Scientist: The target is a formamidopyrimidine-DNA glycosylase catalytic domain-containing protein from the FCB group: MELPEMTRIGGQLKEELLSKSFTELIFTDKVNKLAEWGFINLRQCDITGSKITNVRSNGHYVFIEMESGFSLVFGDLVGKILYHKKKEDISAKFTLAFVLSDNSVLTFHTSLYGYAIALTQEEIDEHKYIGHSGISPLDN

The starting binder is a nanobody, numbered sequentially along its chain: QVQLVESGGGLVQAGGSLRLSCAASGFTLSPKYMAWYRQAPGKEREWVAAILPKSGEIKYADSVKGRFTISRDNAKNTVYLQMNSLKPEDTAVYYCYVFSYGTYWGQGTQVTVSA

Modelled complex:
Amino acid sequence: MELPEMTRIGGQLKEELLSKSFTELIFTDKVNKLAEWGFINLRQCDITGSKITNVRSNGHYVFIEMESGFSLVFGDLVGKILYHKKKEDISAKFTLAFVLSDNSVLTFHTSLYGYAIALTQEEIDEHKYIGHSGISPLDN
Amino acid sequence: QVQLVESGGGLVQAGGSLRLSCAASGFTLSPKYMAWYRQAPGKEREWVAAILPKSGEIKYADSVKGRFTISRDNAKNTVYLQMNSLKPEDTAVYYCYVFSYGTYWGQGTQVTVSA
Repeated sequence: MELPEMTRIGGQLKEELLSKSFTELIFTDKVNKLAEWGFINLRQCDITGSKITNVRSNGHYVFIEMESGFSLVFGDLVGKILYHKKKEDISAKFTLAFVLSDNSVLTFHTSLYGYAIALTQEEIDEHKYIGHSGISPLDN
Repeated sequence: QVQLVESGGGLVQAGGSLRLSCAASGFTLSPKYMAWYRQAPGKEREWVAAILPKSGEIKYADSVKGRFTISRDNAKNTVYLQMNSLKPEDTAVYYCYVFSYGTYWGQGTQVTVSA
């Protein structure tokens, strides 16, 4: 996903997600390879039960900030991030789905690579790519 | 062989205090992410407080700020939750949570706050 798209998605998600919390994650088998490559850690890091306090973007990444001190970070994906008001509205395939406290659903889909990873702000600041606007491991 | 064992729950009147403990065995708590969660009957589990791994920064849910204090004692390999000015709304099972390359939960300890 490109810079203008991630900024637009960040704005839309802020409107939809503030004050909600994740209650359930739905994994597909595609998660296993992405986790092996270090793009996803959500089987190991439980982000459920914490109120979403902010959503922001640095151009390449969207950061969903939670009271717990974790941020769910999306970026560098070849695919889509979509918000659905309810589960039955999902019409496209996904790699990973996030159920919210009002039963809305966020879907993350990638055909190749991309981050869907929980990090603290300290880990974001230390990350070679995620914390650094305009830099991506996937840029040519 | 990682174990987290919570203790210190019980019945208390509104306005009272309790101190929860979470003793870890099979690993060292510091410098891991350490947190308390709670779940009231019929409700989703919710995050309460945490100590962040490297910085040691402490965070609280808005609902408990100023009333609850999370702390750790590295010599005892234990994390605590001091709960003051308790309200009936604080009634829940309280769970210790540790994250380090994986998620570890305690069995929970019941806190009941009567009016």

How does it sit?

Colleague: All structures and changes in binding here are computed estimates, not measurements. The nanobody's CDR3 lies along the target's Gln44–Asp46 loop, CDR1 reaches target Ser68 and Phe70, and CDR2 meets a helix bearing Glu122 and Glu126. The framework joins in, with Trp47 hydrogen-bonding backbone to backbone with target Gly49.

Scientist: What does Tyr33Ile/Lys59Gln do?

Colleague: Predicted binding is much weaker, and no reliable pose emerges. In CDR1, Tyr33 hydrogen-bonds to the target's Ser68 backbone and rests on Phe70, while CDR2's Lys59 lies against target Gly69. Isoleucine lacks both ring and hydroxyl, which may matter, but the substitutions aren't separated.

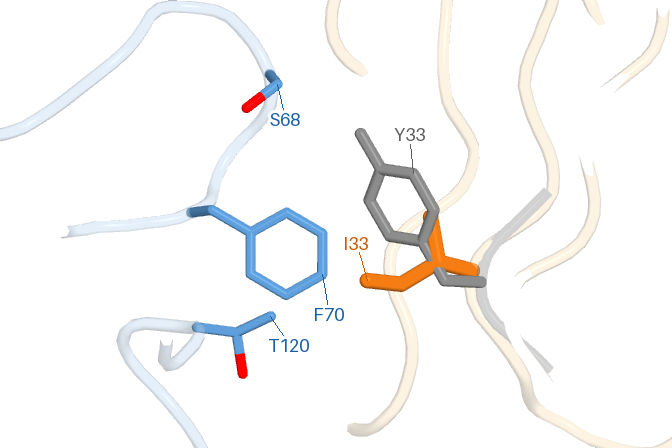
Tyr33Ile overlaid on the earlier pose near target Ser68, Phe70 and Thr120, with the old side chain gray, the new orange and target residues blue. Throughout, dashed lines are the polar contacts of just the one model drawn; the discussion ignores those that don't recur across predictions.

Scientist: And Lys54Asp/Gly102Asn?

Colleague: Predicted binding is essentially unchanged, so the starting design remains the current lead. CDR2 trades a salt bridge with target Glu126 for a negative charge near Glu122 and Glu126, and Asn102 in CDR3 finds no steady partner. New contacts from binder Tyr97 and Thr103 to target Gln44 may compensate.

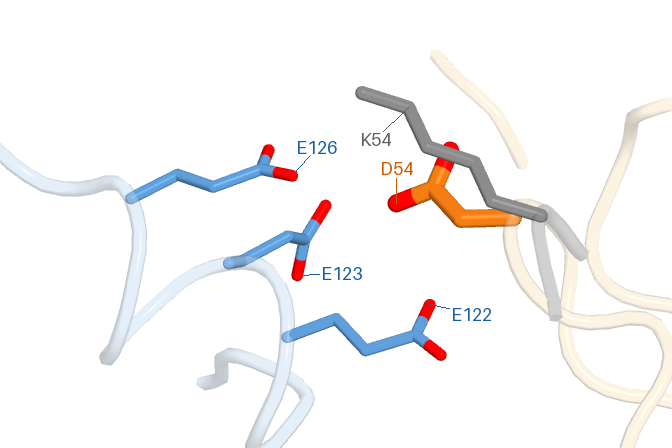
Lys54Asp beside target Glu122, Glu123 and Glu126.

Scientist: How about Lys59Asn/Tyr101Gln?

Colleague: Again, predicted binding hardly moves, and neither is kept. Asn59 replaces the contact with target Gly69 with a hydrogen bond to Glu67's backbone, plausibly an even trade. CDR3 position 101 only grazes target Gln44 with either side chain.

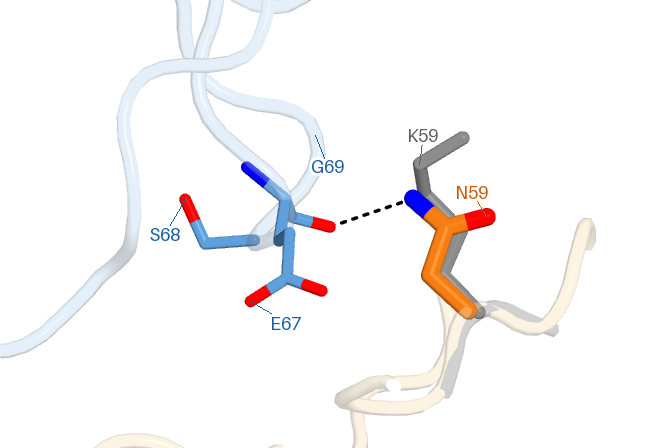
Lys59Asn near target Glu67, Ser68 and Gly69.

Scientist: What happens with Lys59Gln/Phe99Asn?

Colleague: This candidate has far weaker predicted binding. CDR3's Phe99 covers target Gln44, Cys45 and Phe70, whereas asparagine offers just a hydrogen bond to Gln44's backbone. Losing that nonpolar cover is a likely cost, though Gln59 also gives up the contact with target Gly69.

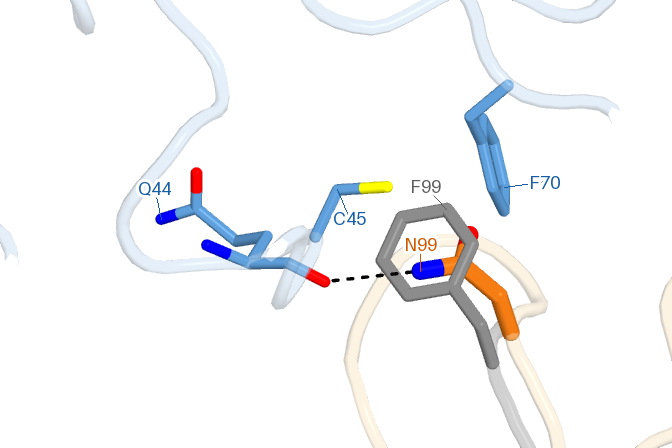
Phe99Asn with target Gln44, Cys45 and Phe70.

Scientist: What about Tyr97Ser/Thr103Leu, both in CDR3?

Colleague: Predicted binding becomes much weaker. Tyr97 leans on target Asp46 and hydrogen-bonds to its backbone, while serine makes no lasting contact. Leu103 touches target Gln44 but loses threonine's hydrogen bonds to its backbone. Either loss could loosen the hold on this loop.

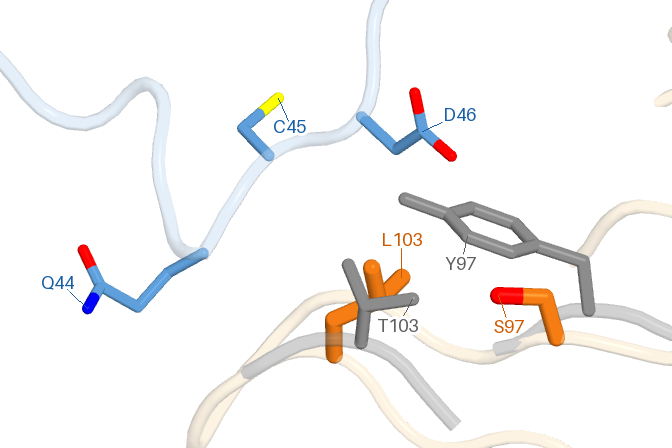
Tyr97Ser and Thr103Leu along target Gln44, Cys45 and Asp46.

Scientist: And Lys54Ser alone?

Colleague: Much weaker binding is predicted. Lysine lies along target Glu122 and pairs with Glu126, while serine merely brushes Glu122. A long, positive side chain suits that acidic helix, yet aspartate was tolerated alongside Gly102Asn, so charge alone doesn't explain the result.

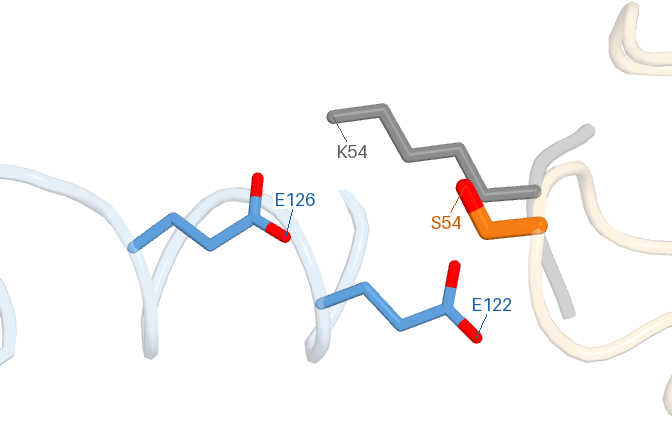
Lys54Ser near target Glu122 and Glu126.

Scientist: How does Leu52Gln/Ser55Gly fare?

Colleague: Its predicted binding is far weaker. Position 52 shifts from grazing target Ser68 and Gly69 to grazing Thr120, and position 55 loses its backbone hydrogen bond to Glu122. Binder Lys54 also loses its salt bridge, and Phe99 its contact with target Gln44. A more flexible CDR2 may be settling differently.

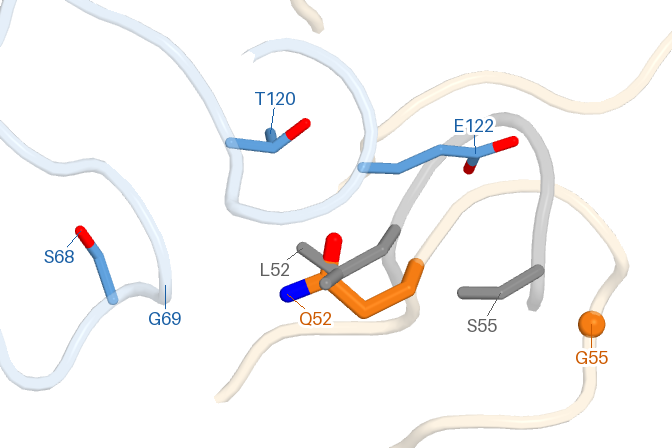
Leu52Gln and Ser55Gly with target Ser68, Gly69, Thr120 and Glu122.

Scientist: What does Leu52Phe do?

Colleague: Predicted binding is stronger, and this becomes the current lead. Phenylalanine settles against target Gly69, which leucine hardly reached. Glycine has no side chain, so its exposed backbone plausibly suits a flat ring. Binder Thr103 and Trp105 gain contacts with target Asp46, although Lys59 leaves Gly69 and framework Asp62 loses its bonds to target Lys51 and Glu67.

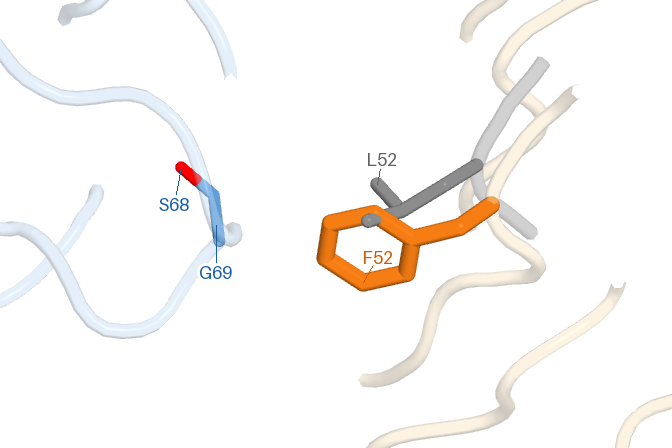
Leu52Phe beside target Ser68 and Gly69.

Scientist: On that lead, what about Phe99Ile/Thr103Lys?

Colleague: Predicted binding is much weaker, with no dependable pose. In the lead, Phe99 covers target Cys45 and Phe70, and Thr103 hydrogen-bonds to the backbone of Gln44 and Asp46. Isoleucine removes the ring and lysine replaces a short hydroxyl-bearing side chain with a long, charged one, so either could be responsible.

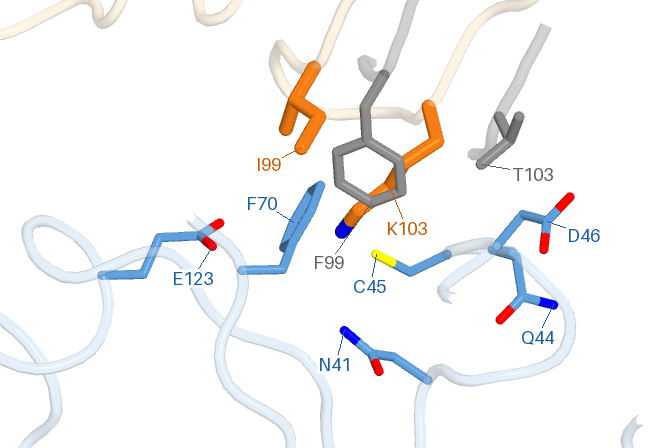
Phe99Ile and Thr103Lys near target Gln44, Cys45, Asp46 and Phe70.

Scientist: And Ser55Arg/Thr103Gln?

Colleague: Here too predicted binding is far weaker and the pose uncertain. Ser55 only skims target Glu122 in the lead, and arginine might crowd the helix despite its complementary charge. Glutamine can hydrogen-bond, but may be too long to mimic threonine against the target backbone.

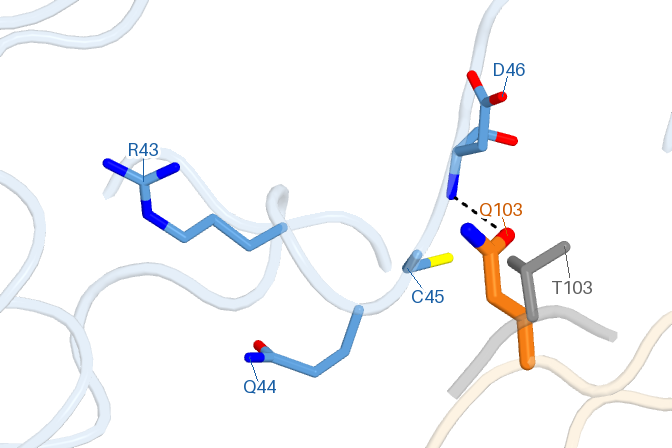
Thr103Gln with target Arg43, Gln44, Cys45 and Asp46.

Scientist: What comes of Phe99Tyr/Gly102Ala?

Colleague: Stronger predicted binding makes this the current lead, with Phe52 retained. Tyr99 keeps a ring on target Cys45 and Phe70, and Ala102, like glycine, scarcely meets Gln44. Elsewhere, binder Phe52 adds a contact with target Thr120, and Asp62 regains its backbone hydrogen bond to Glu67. Alanine may stiffen CDR3, but neither substitution can be credited alone.

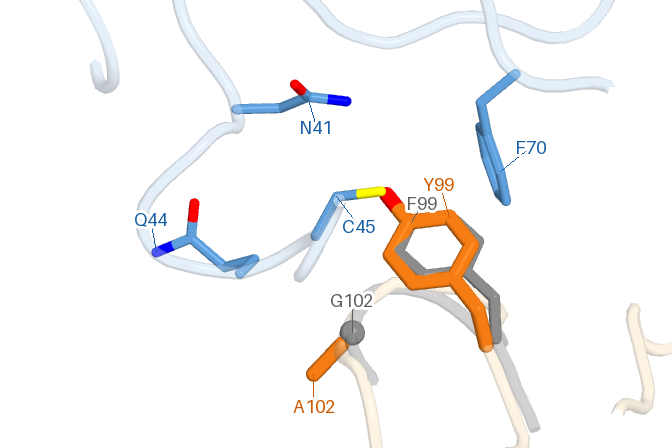
Phe99Tyr and Gly102Ala near target Asn41, Gln44, Cys45 and Phe70.

Scientist: Does Ile58Leu matter?

Colleague: Predicted binding stays about level, so Ile58 remains. Neither side chain makes steady contact with the target from this CDR2 position, and their chemistry is very similar.

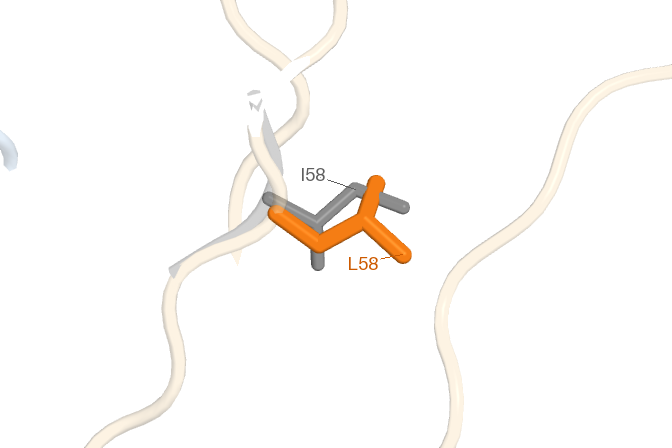
Ile58Leu, with no target residue close enough to draw.

Scientist: What about Thr103Gly by itself?

Colleague: Predicted binding is weaker. Glycine preserves the backbone-to-backbone hydrogen bond with target Gln44, but loses the other bonds to Gln44 and Asp46 and the packing against Asp46. Binder Ala102 now rests on Gln44, while framework Tyr37 leaves target Gly49. This single substitution suggests that threonine's side chain itself helps secure the loop.

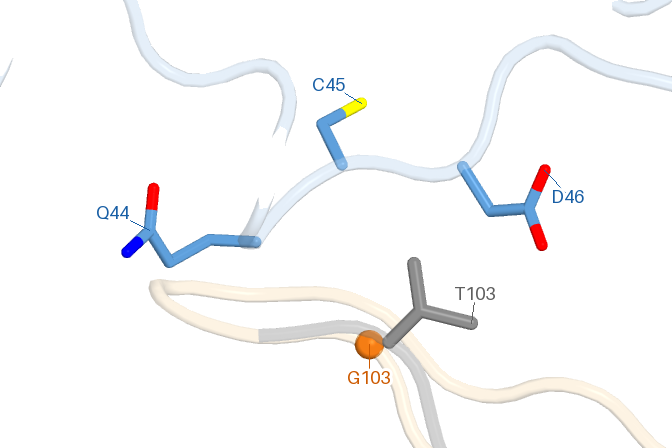
Thr103Gly along target Gln44, Cys45 and Asp46.

Scientist: And Ala102His?

Colleague: There is no real change in predicted binding, and alanine stays. Histidine reaches far enough to lie against target Gln44, but binder Phe52 loses its contact with Thr120. The two effects may cancel.

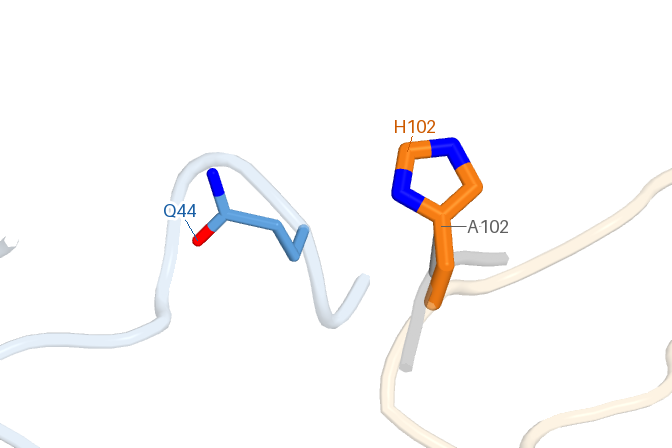
Ala102His beside target Gln44.

Scientist: How does Phe52Ala/Tyr99Asn do?

Colleague: Predicted binding comes out much weaker. Ala52 no longer covers target Gly69 and Thr120, and Asn99 keeps Phe70 but loses Cys45. Binder Lys59 returns to Gly69, apparently a poor replacement for the nonpolar surface of two rings.

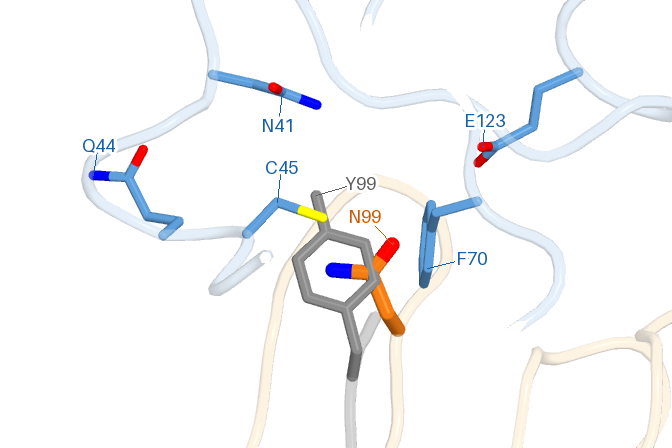
Tyr99Asn near target Gln44, Cys45 and Phe70.

Scientist: And Tyr33Thr/Thr103Tyr?

Colleague: Far weaker binding is predicted, without a trustworthy pose. Threonine is probably too short to reproduce Tyr33's contacts with target Ser68 and Phe70, while tyrosine may be too bulky where Thr103 hugs the Gln44–Asp46 loop. Their individual effects are unknown.

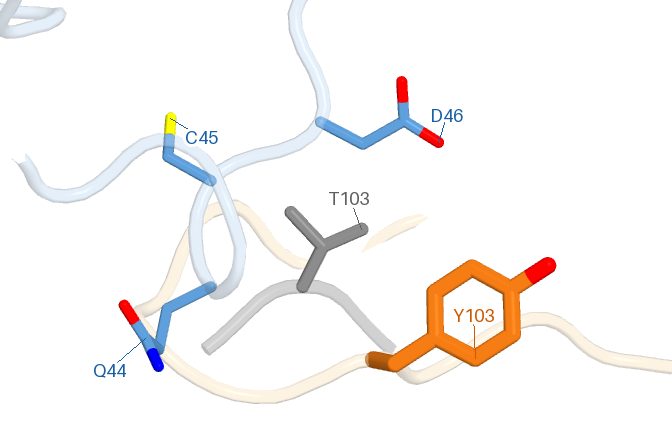
Thr103Tyr overlaid on the earlier pose by target Gln44, Cys45 and Asp46.

Scientist: Which design is best overall?

Colleague: The one carrying Leu52Phe/Phe99Tyr/Gly102Ala. Its predicted binding is much stronger than the starting design's, and its interface is modelled with confidence: QVQLVESGGGLVQAGGSLRLSCAASGFTLSPKYMAWYRQAPGKEREWVAAIFPKSGEIKYADSVKGRFTISRDNAKNTVYLQMNSLKPEDTAVYYCYVYSYATYWGQGTQVTVSA

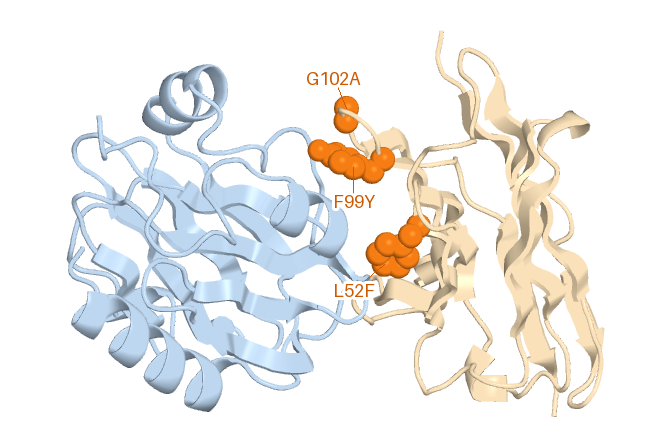
The final complex, with the target pale blue, the binder pale orange and side chains that differ from the start as orange spheres.

Scientist: So what does this target want from a binder?

Colleague: The predictions favor aromatic rings over its Gly69–Phe70 patch and nearby Cys45 and Thr120, supplied by binder Tyr33, Phe52 and Tyr99. For the target's Gln44–Asp46 loop, they favor a compact hydrogen-bonding threonine at binder position 103, supported by Tyr97 and Trp105. Lys54 and Ser55 suit the acidic helix, and framework Trp47 pairs with target Gly49 from start to finish, though it is never varied.

Binder positions 58, 59, 101 and 102 tolerate some changes with little predicted effect. The things to avoid are serine at 54, replacing Thr103, and removing the rings at 33, 52, 97 or 99, although the evidence against those ring losses comes from paired substitutions.